Student: What is the target?

Tutor: An ESAT-6-like protein from an unclassified Microbacterium, or possibly one domain of it. The site is a largely helical surface, where hydrophobic side chains lie among charged and polar ones.

Student: The target sequence is: MSDLRVTPESLHAAAGRLRAESGRIDAALSGLDAEVSRLRGEWEGTAQVAYNNAQQQWSATLEQMRDALHRISTATDNIADDYVTADRASAARFG

The starting design, a 69-residue minibinder, is: SEMVELFLRPVRALKDLVKAAGGHEELKREALSYGEIIAKALSKQGDEESKKVAEEGVESFKKVLPANS

A model of the two together, with the target as the first chain:
Amino acid sequence: MSDLRVTPESLHAAAGRLRAESGRIDAALSGLDAEVSRLRGEWEGTAQVAYNNAQQQWSATLEQMRDALHRISTATDNIADDYVTADRASAARFG
Amino acid sequence: SEMVELFLRPVRALKDLVKAAGGHEELKREALSYGEIIAKALSKQGDEESKKVAEEGVESFKKVLPANS
């Protein structure tokens, strides 16, 4: 099949993949934070200032990416739950 | 590069999600917003490869979304 069917299972699976990608970004943030902490004791002057500025931009961007993927994952799970709820209501009428 | 792949992997997952979700406008809007975050971040790097990757990512989202911004 070229397209996924809209099912609660397929939506939860898609949400899981997004959460996994958000987790990879979170790991990248943790790695950057650890490196910055290590280097603060070793560097002085202009090089440290330039590195810190670049690091802050990356951290902010990665946080935005992580948060967006998490929001999308949560919304996808909620939509899947809505399908289950609607299906239960229909089943109760027929069932 | 590893950084480029970090940005691109979620693009592919989001494309699959948008196809799976059908016409859910909230999910489409969030996916486009994510693409714009990537494009802005990569354009700040000044690297032509990163800018091209960001542009391709945004275009990929636009292909699966309605034409409104």

How are the substitutions judged?

Tutor: All structures and effects here come from computation, not from experiment. Each step is compared with the parent sequence, the best design so far.

Student: Give a verdict on L6M/R9Q: tighter, looser, or the same predicted binding?

Tutor: Looser, with no reliable placement on the target. In the parent sequence, the binder's first helix rests Leu6 against target Arg24 and Ile25, while its Arg9 forms a salt bridge with target Glu21. Glutamine lacks the charge for that bridge, though either substitution could be responsible. Neither is kept.

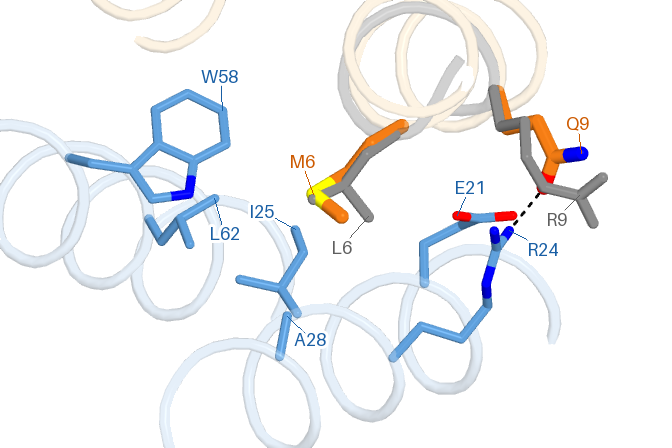
L6M/R9Q near target Glu21, Arg24 and Ile25, with old side chains gray, new ones orange and target residues blue. Dashes in these pictures mark polar contacts in a single prediction; the description keeps to bonds found in a majority of the models.

Student: Does R9Q/H24W/L27H favour predicted binding or disfavour it?

Tutor: Strongly disfavours it, and the complex is again uncertain. Besides removing the salt bridge, it alters binder His24, in a loop, and Leu27, on the second helix, which both lean on target Ile79. A bulky tryptophan and a polar histidine may fit poorly there. The parent sequence stays.

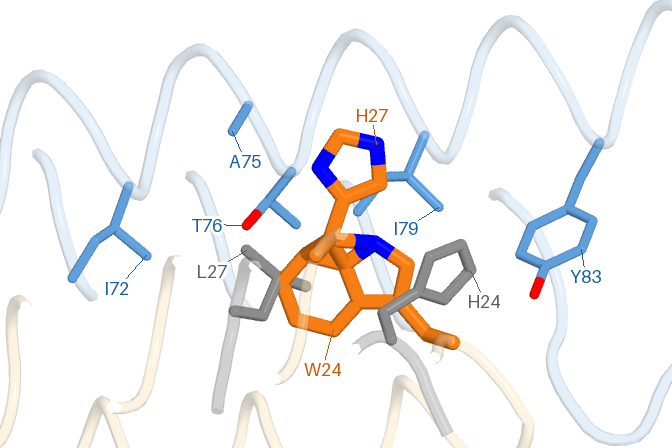
L27H and H24W near target Thr76, Ile79 and Tyr83.

Student: Is modelled binding preserved, improved, or reduced following L27N/A31L?

Tutor: Greatly reduced, with no trustworthy arrangement, so both are dropped. Asparagine puts a polar group where binder Leu27 covers target Ile79. Binder Ala31 only grazes target Ile72, but there may be no room for leucine.

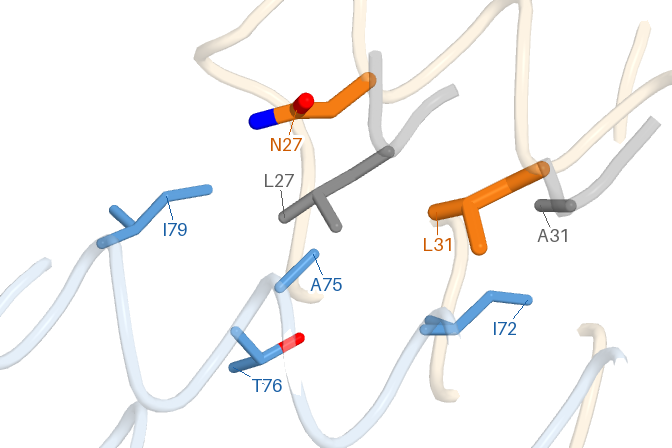
L27N/A31L laid onto the earlier design's pose, near target Ile72 and Ile79.

Student: Does H24N/I37V leave predicted binding intact?

Tutor: Yes, and it improves it. Binder position 24 trades packing on target Ile79 for a hydrogen bond to Tyr83, a good match for asparagine's amide. Binder Val37 meets target Gln64, as the isoleucine did. Elsewhere, binder Ala13, Ala20 and Glu26 pick up target Arg17, Ser10 and Ile79 respectively. The pair shares the credit and enters the parent sequence.

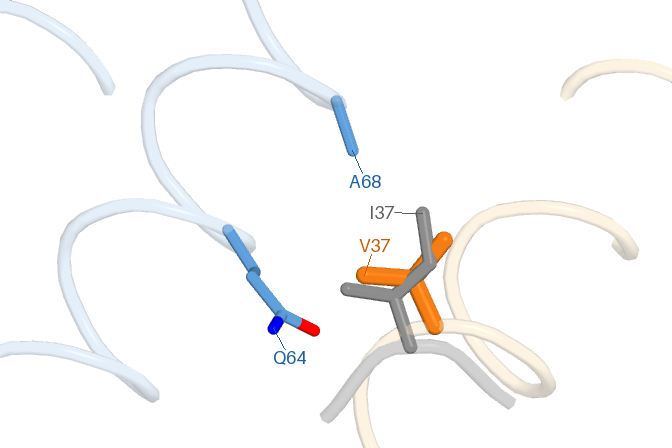
I37V near target Gln64 and Ala68, with the old binder laid onto the new pose.

Student: What is the predicted verdict on E2I/Y34S: tighter, looser, or the same?

Tutor: Tighter. Binder Glu2 has no lasting partner, whereas Ile2 lays a hydrophobic side chain on target Trp58. Binder Ser34 gives up the tyrosine's contacts with target Met65 and Leu69 and touches Ile72. Some peripheral contacts go, but binder Met3 gains target Leu62, and binder Leu17 gains target Leu18 and Ile72. Perhaps the smaller residue lets the helices settle differently. Both substitutions are carried forward.

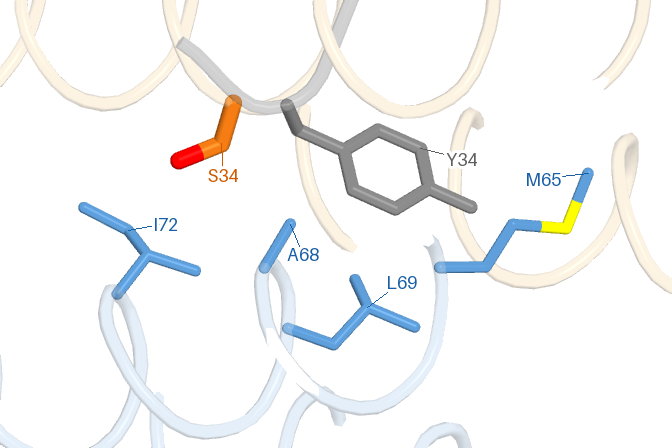
Y34S beside target Met65, Ala68, Leu69 and Ile72.

Student: Is F7V/L17I expected to favour binding or disfavour it?

Tutor: To disfavour it heavily, so it is discarded. Binder Phe7 packs against target Met65, which the shorter valine hardly reaches. Binder Ile17 keeps the leucine's partners, target Ala14, Leu18, Ile72 and Thr76, but binder Arg9 loses its salt bridge. The missing ring is a plausible cause, though isoleucine's different branching could also matter.

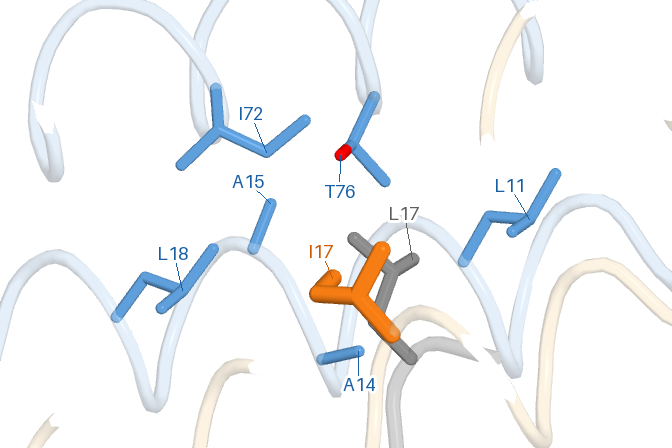
L17I among target Ala14, Leu18, Ile72 and Thr76.

Student: Following P10G/K44S/K52R, is computed binding preserved, improved, or reduced?

Tutor: Improved, and all three join the parent sequence. Binder Gly10 surrenders the proline's packing on target Glu21 and Leu69, only brushing the latter, but removing a mid-helix proline may relieve distortion. Binder position 44 swaps a backbone hydrogen bond with target Gln57 for a hydrogen bond to Thr61, which suits serine's hydroxyl. Position 52, on the binder's third helix, stays out of steady contact, and binder Asp16 now packs on target Arg17. No single substitution can claim the gain.

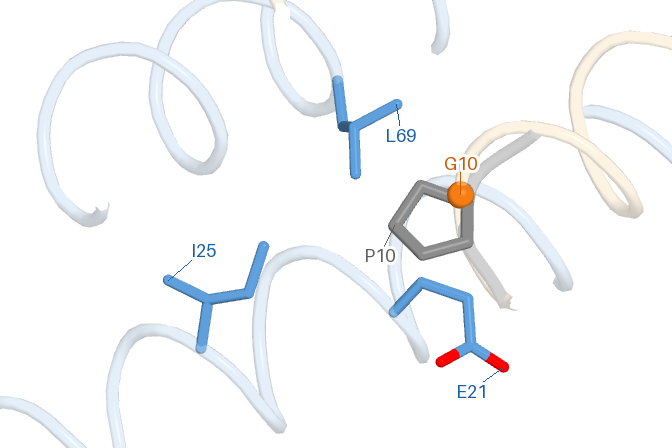
P10G near target Glu21, Ile25 and Leu69.

Student: Does M3I/R12D leave binding intact in the prediction?

Tutor: Yes, essentially untouched. Binder Ile3 keeps the methionine's contacts with target Trp58 and Leu62 but misses Thr61. Binder Asp12, unlike the unpartnered arginine, forms a salt bridge with target Arg17, while binder Asp16 stops packing there. These changes may offset each other, and the parent sequence stands.

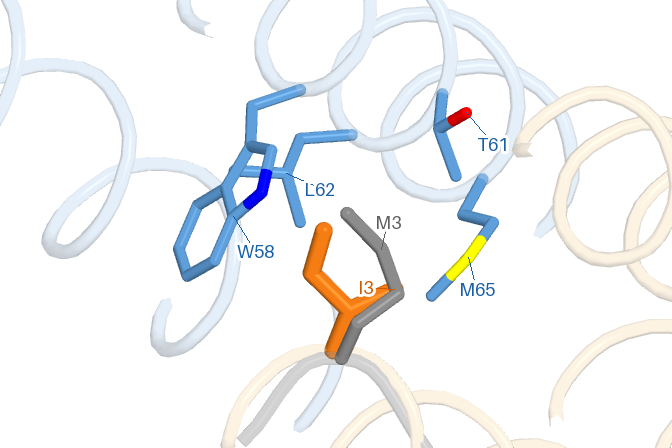
M3I near target Trp58, Thr61 and Leu62.

Student: Tighter, looser, or the same modelled binding for M3I/F7Y/E30L?

Tutor: The same, so none is adopted. Binder Ile3 holds all the methionine's partners this time, and Tyr7 still offers a ring to target Met65. Binder Leu30 packs on target Ile72, which the glutamate only skims, but binder Ile2 slips off target Trp58.

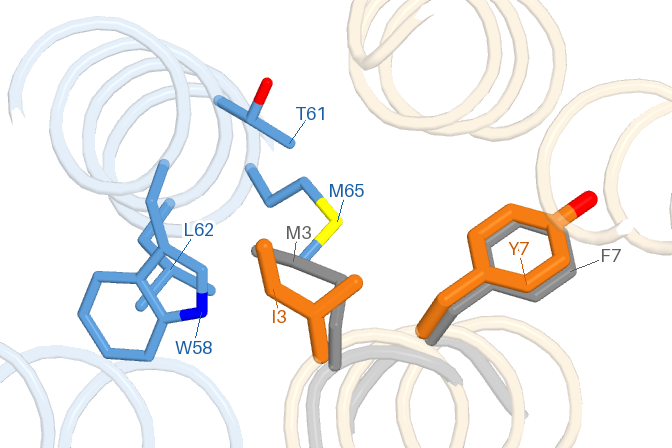
M3I and F7Y near target Trp58, Leu62 and Met65.

Student: Do the predictions say M3I/I38L favours binding or disfavours it?

Tutor: Neither, it seems. On the binder's second helix, Leu38 covers target Met65 and Leu69 just as the similarly hydrophobic isoleucine does. Binder Ile3 misses target Thr61 and Ile2 loses target Trp58, with no evident net cost. The parent sequence is unchanged.

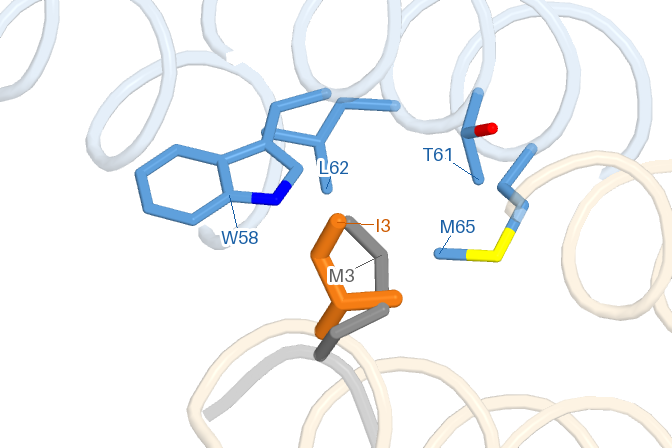
M3I beside target Trp58, Thr61, Leu62 and Met65.

Student: Is predicted binding preserved, improved, or reduced after M3I/E30L?

Tutor: Preserved, and the pair is set aside. Binder Ile3 retains the methionine's contacts, while Leu30, like the glutamate, only grazes target Ile72 and Ile79. The result matches the version that includes F7Y, suggesting that tyrosine serves about as well as phenylalanine at binder position 7.

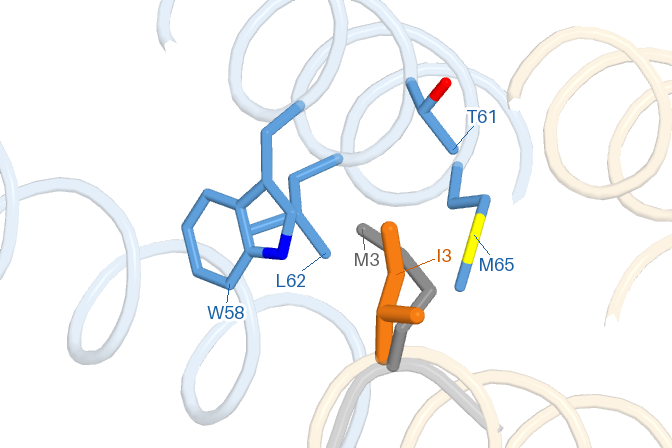
M3I with target Trp58, Thr61, Leu62 and Met65.

Student: Is G35A/Q45M/V64A expected to leave binding intact?

Tutor: Yes, much as it is. Binder positions 35 and 64 make no steady target contact before or after. Binder Gln45 hydrogen-bonds to target Thr61 and the backbone of Gln57; methionine instead packs on both and on Trp58. Binder Ser44 also loses its bond to target Thr61. Added packing may compensate for the lost bonds, but nothing is carried forward.

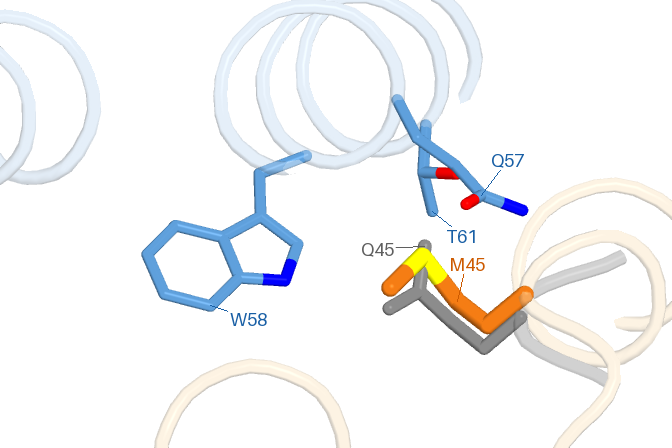
Q45M near target Gln57, Trp58 and Thr61.

Student: Give the computed verdict on A21I/A41R: tighter, looser, or the same binding?

Tutor: Much looser, with no dependable model of the complex. Binder Ala41 sits against target Thr61 and Gln64, its backbone hydrogen-bonded to Thr61, so a long arginine probably struggles to fit. Binder Ala21 lightly touches target Val6 and Leu11, and enlarging it could hurt too. Both alanines stay.

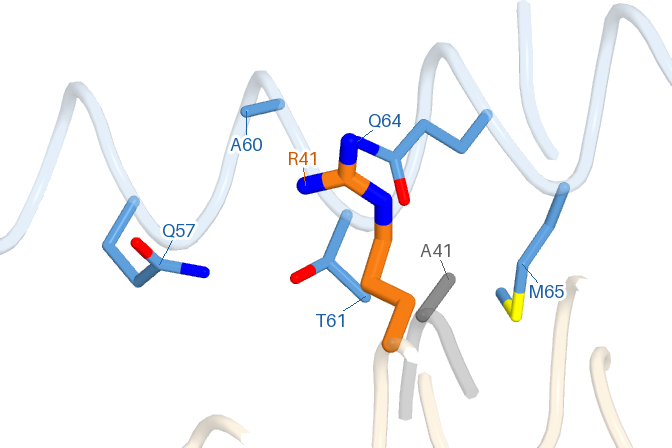
A41R laid onto the earlier design's pose, near target Thr61 and Gln64.

Student: Does L14Y/A21S/S34Y favour modelled binding or disfavour it?

Tutor: Disfavours it sharply, so it is rejected. Binder Tyr14 keeps the leucine's contacts with target Leu18 and Leu69, adding Ile72 and a hydrogen bond to the backbone of Ala68. Binder Tyr34 trades target Ile72 for Met65, Ala68 and Leu69, and binder Ser21 remains marginal. However, binder Leu17 loses target Ile72, and binder Asn24 its bond to target Tyr83. Two large rings in the same region may prop the helices apart.

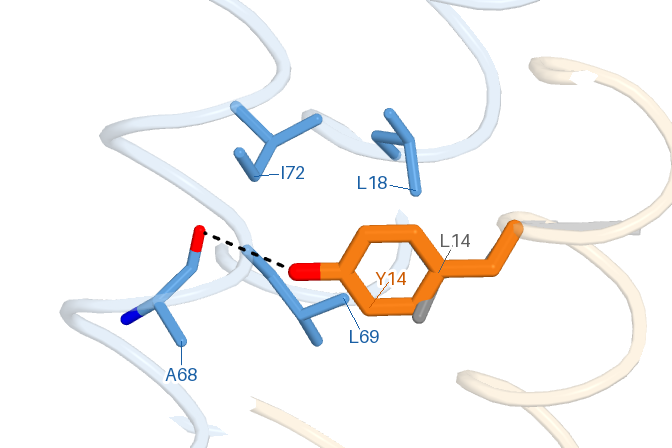
L14Y among target Leu18, Ala68, Leu69 and Ile72.

Student: With D16V/E30D/I38E, is expected binding preserved, improved, or reduced?

Tutor: Preserved. Binder Val16 gives up the aspartate's salt bridge with target Arg17 but packs on Arg17 and Ala14, and binder Asp30 stays peripheral. Binder Glu38 lies on target Met65, Ala68 and Leu69, and binder Ser34 gains a hydrogen bond to the backbone of target Ala68. The contacts do not really explain why a charge is tolerated on this hydrophobic patch. The parent sequence remains.

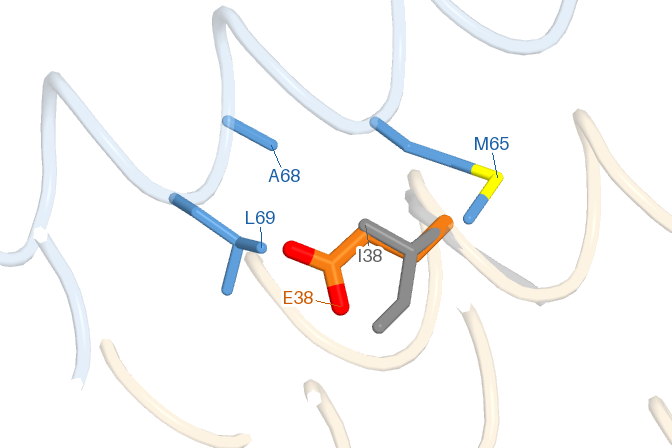
I38E beside target Met65, Ala68 and Leu69.

Student: Does I38L/Q45M leave computed binding intact?

Tutor: Yes, about level, and neither is taken up. Binder Leu38 matches the isoleucine's packing on target Met65 and Leu69. Binder Met45 again replaces hydrogen bonds with packing on target Gln57, Trp58 and Thr61, and binder Ser44 again loses its bond. This patch appears to accept either chemistry.

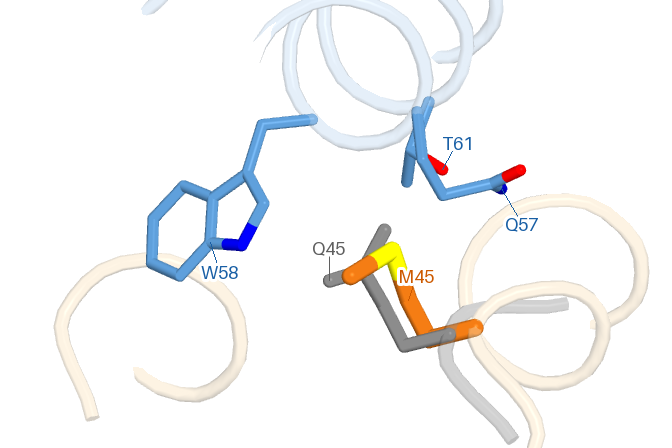
Q45M with target Gln57, Trp58 and Thr61.

Student: How does the prediction call L6F/L17W/A20I: tighter, looser, or the same?

Tutor: Far looser, so all are dropped. Binder Phe6 adds target Ala28 and Leu62 to the leucine's partners. Binder Trp17 still packs on target Ala14, Leu18 and Ile72 and now hydrogen-bonds to Thr76, while binder Ile20 stays on target Ser10. Yet binder Ala13, Asp16 and Asn24 lose contacts with target Leu18, Arg17 and Tyr83 respectively. The extra bulk may displace its neighbours, outweighing even a new salt bridge from binder Glu30 to target Arg71.

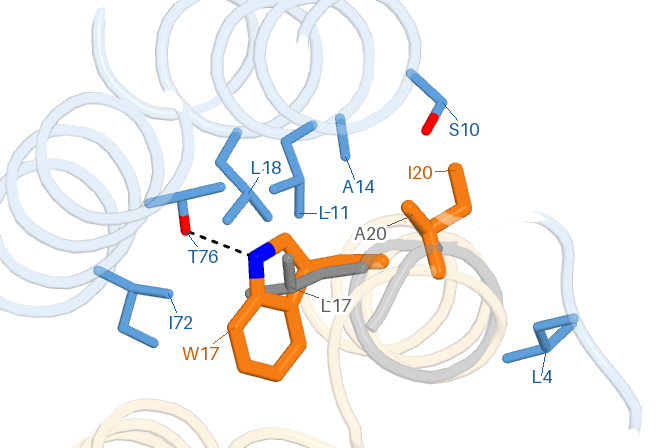
L17W/A20I near target Ser10, Ala14, Leu18, Ile72 and Thr76.

Student: Is L14V/E30V/A41N predicted to favour binding or disfavour it?

Tutor: To disfavour it severely, leaving no credible placement. Valine may be too short to replace binder Leu14 against target Leu18 and Leu69, and asparagine may crowd binder Ala41's spot on target Thr61 and Gln64. Binder position 30 has tolerated other changes, making it a weaker suspect. The parent sequence holds.

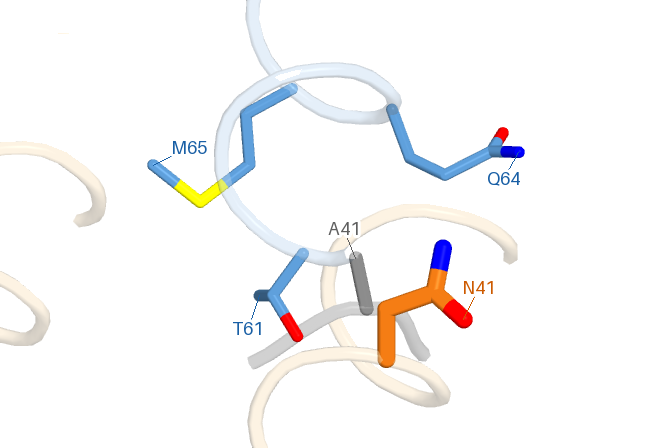
A41N near target Thr61, Gln64 and Met65.

Student: Is modelled binding preserved, improved, or reduced following R9W/G22M?

Tutor: Reduced. Binder Trp9 still packs on target Glu21, but loses the salt bridge and the packing on Arg24. Binder Met22, in the loop, rests on target Leu4 and Val6, which glycine scarcely reaches. The bridge may matter more than that gain or the relief of repulsion from target Arg24, although Arg9 is never changed alone. Neither substitution is kept.

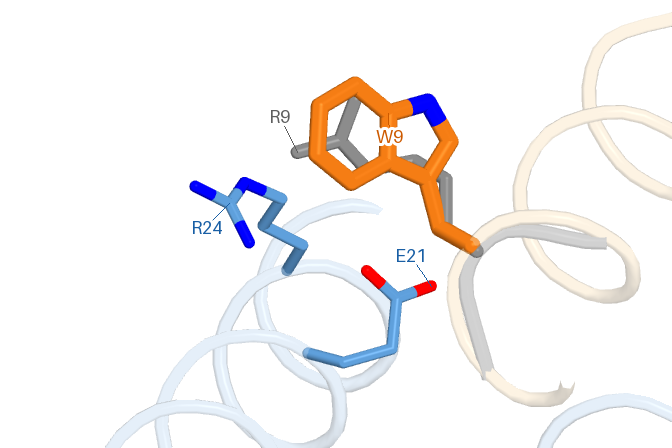
R9W beside target Glu21 and Arg24.

Student: Which design comes out best overall?

Tutor: The one carrying E2I/P10G/H24N/Y34S/I37V/K44S/K52R. Its modelled interface is confident, and its predicted binding is far better than the starting design's.

Its sequence is: SIMVELFLRGVRALKDLVKAAGGNEELKREALSSGEVIAKALSSQGDEESKRVAEEGVESFKKVLPANS

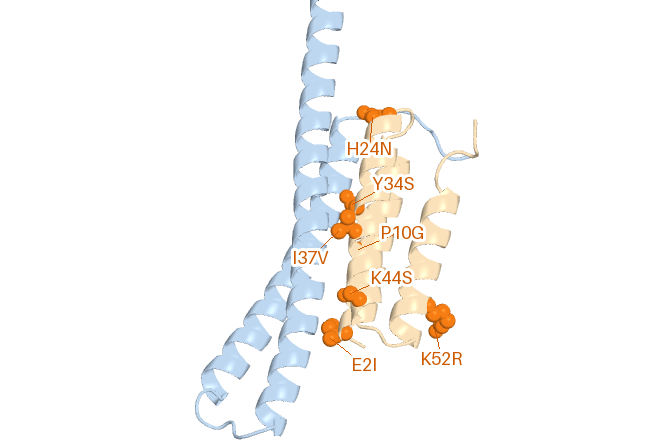
The whole final complex, with the target pale blue, the binder pale orange and side chains that differ from the start as orange spheres.

Student: So what does this target want from a binder?

Tutor: The predictions favour closely fitted hydrophobic packing. Binder Leu14 and Leu17 cover the patch around target Leu18, Leu69 and Ile72, Leu6 meets target Ile25, and Leu27 meets target Ile79. They also favour an aromatic ring at binder position 7 for target Met65, and hydrophobic residues at positions 2 and 3 near target Trp58.

Around that core, the preferred binder has Arg9 for target Glu21, Asn24 for target Tyr83, Ser44 for target Thr61, and small residues at positions 10, 34 and 41. Binder positions 16, 30, 38 and 45 appear more forgiving.

The predictions discourage removing Arg9's charge, shrinking Phe7, making position 27 polar, enlarging Ala41, or putting large rings at 14 and 17. Since these substitutions all come in groups, each lesson is an inference, but extra contacts alone do not ensure tighter predicted binding.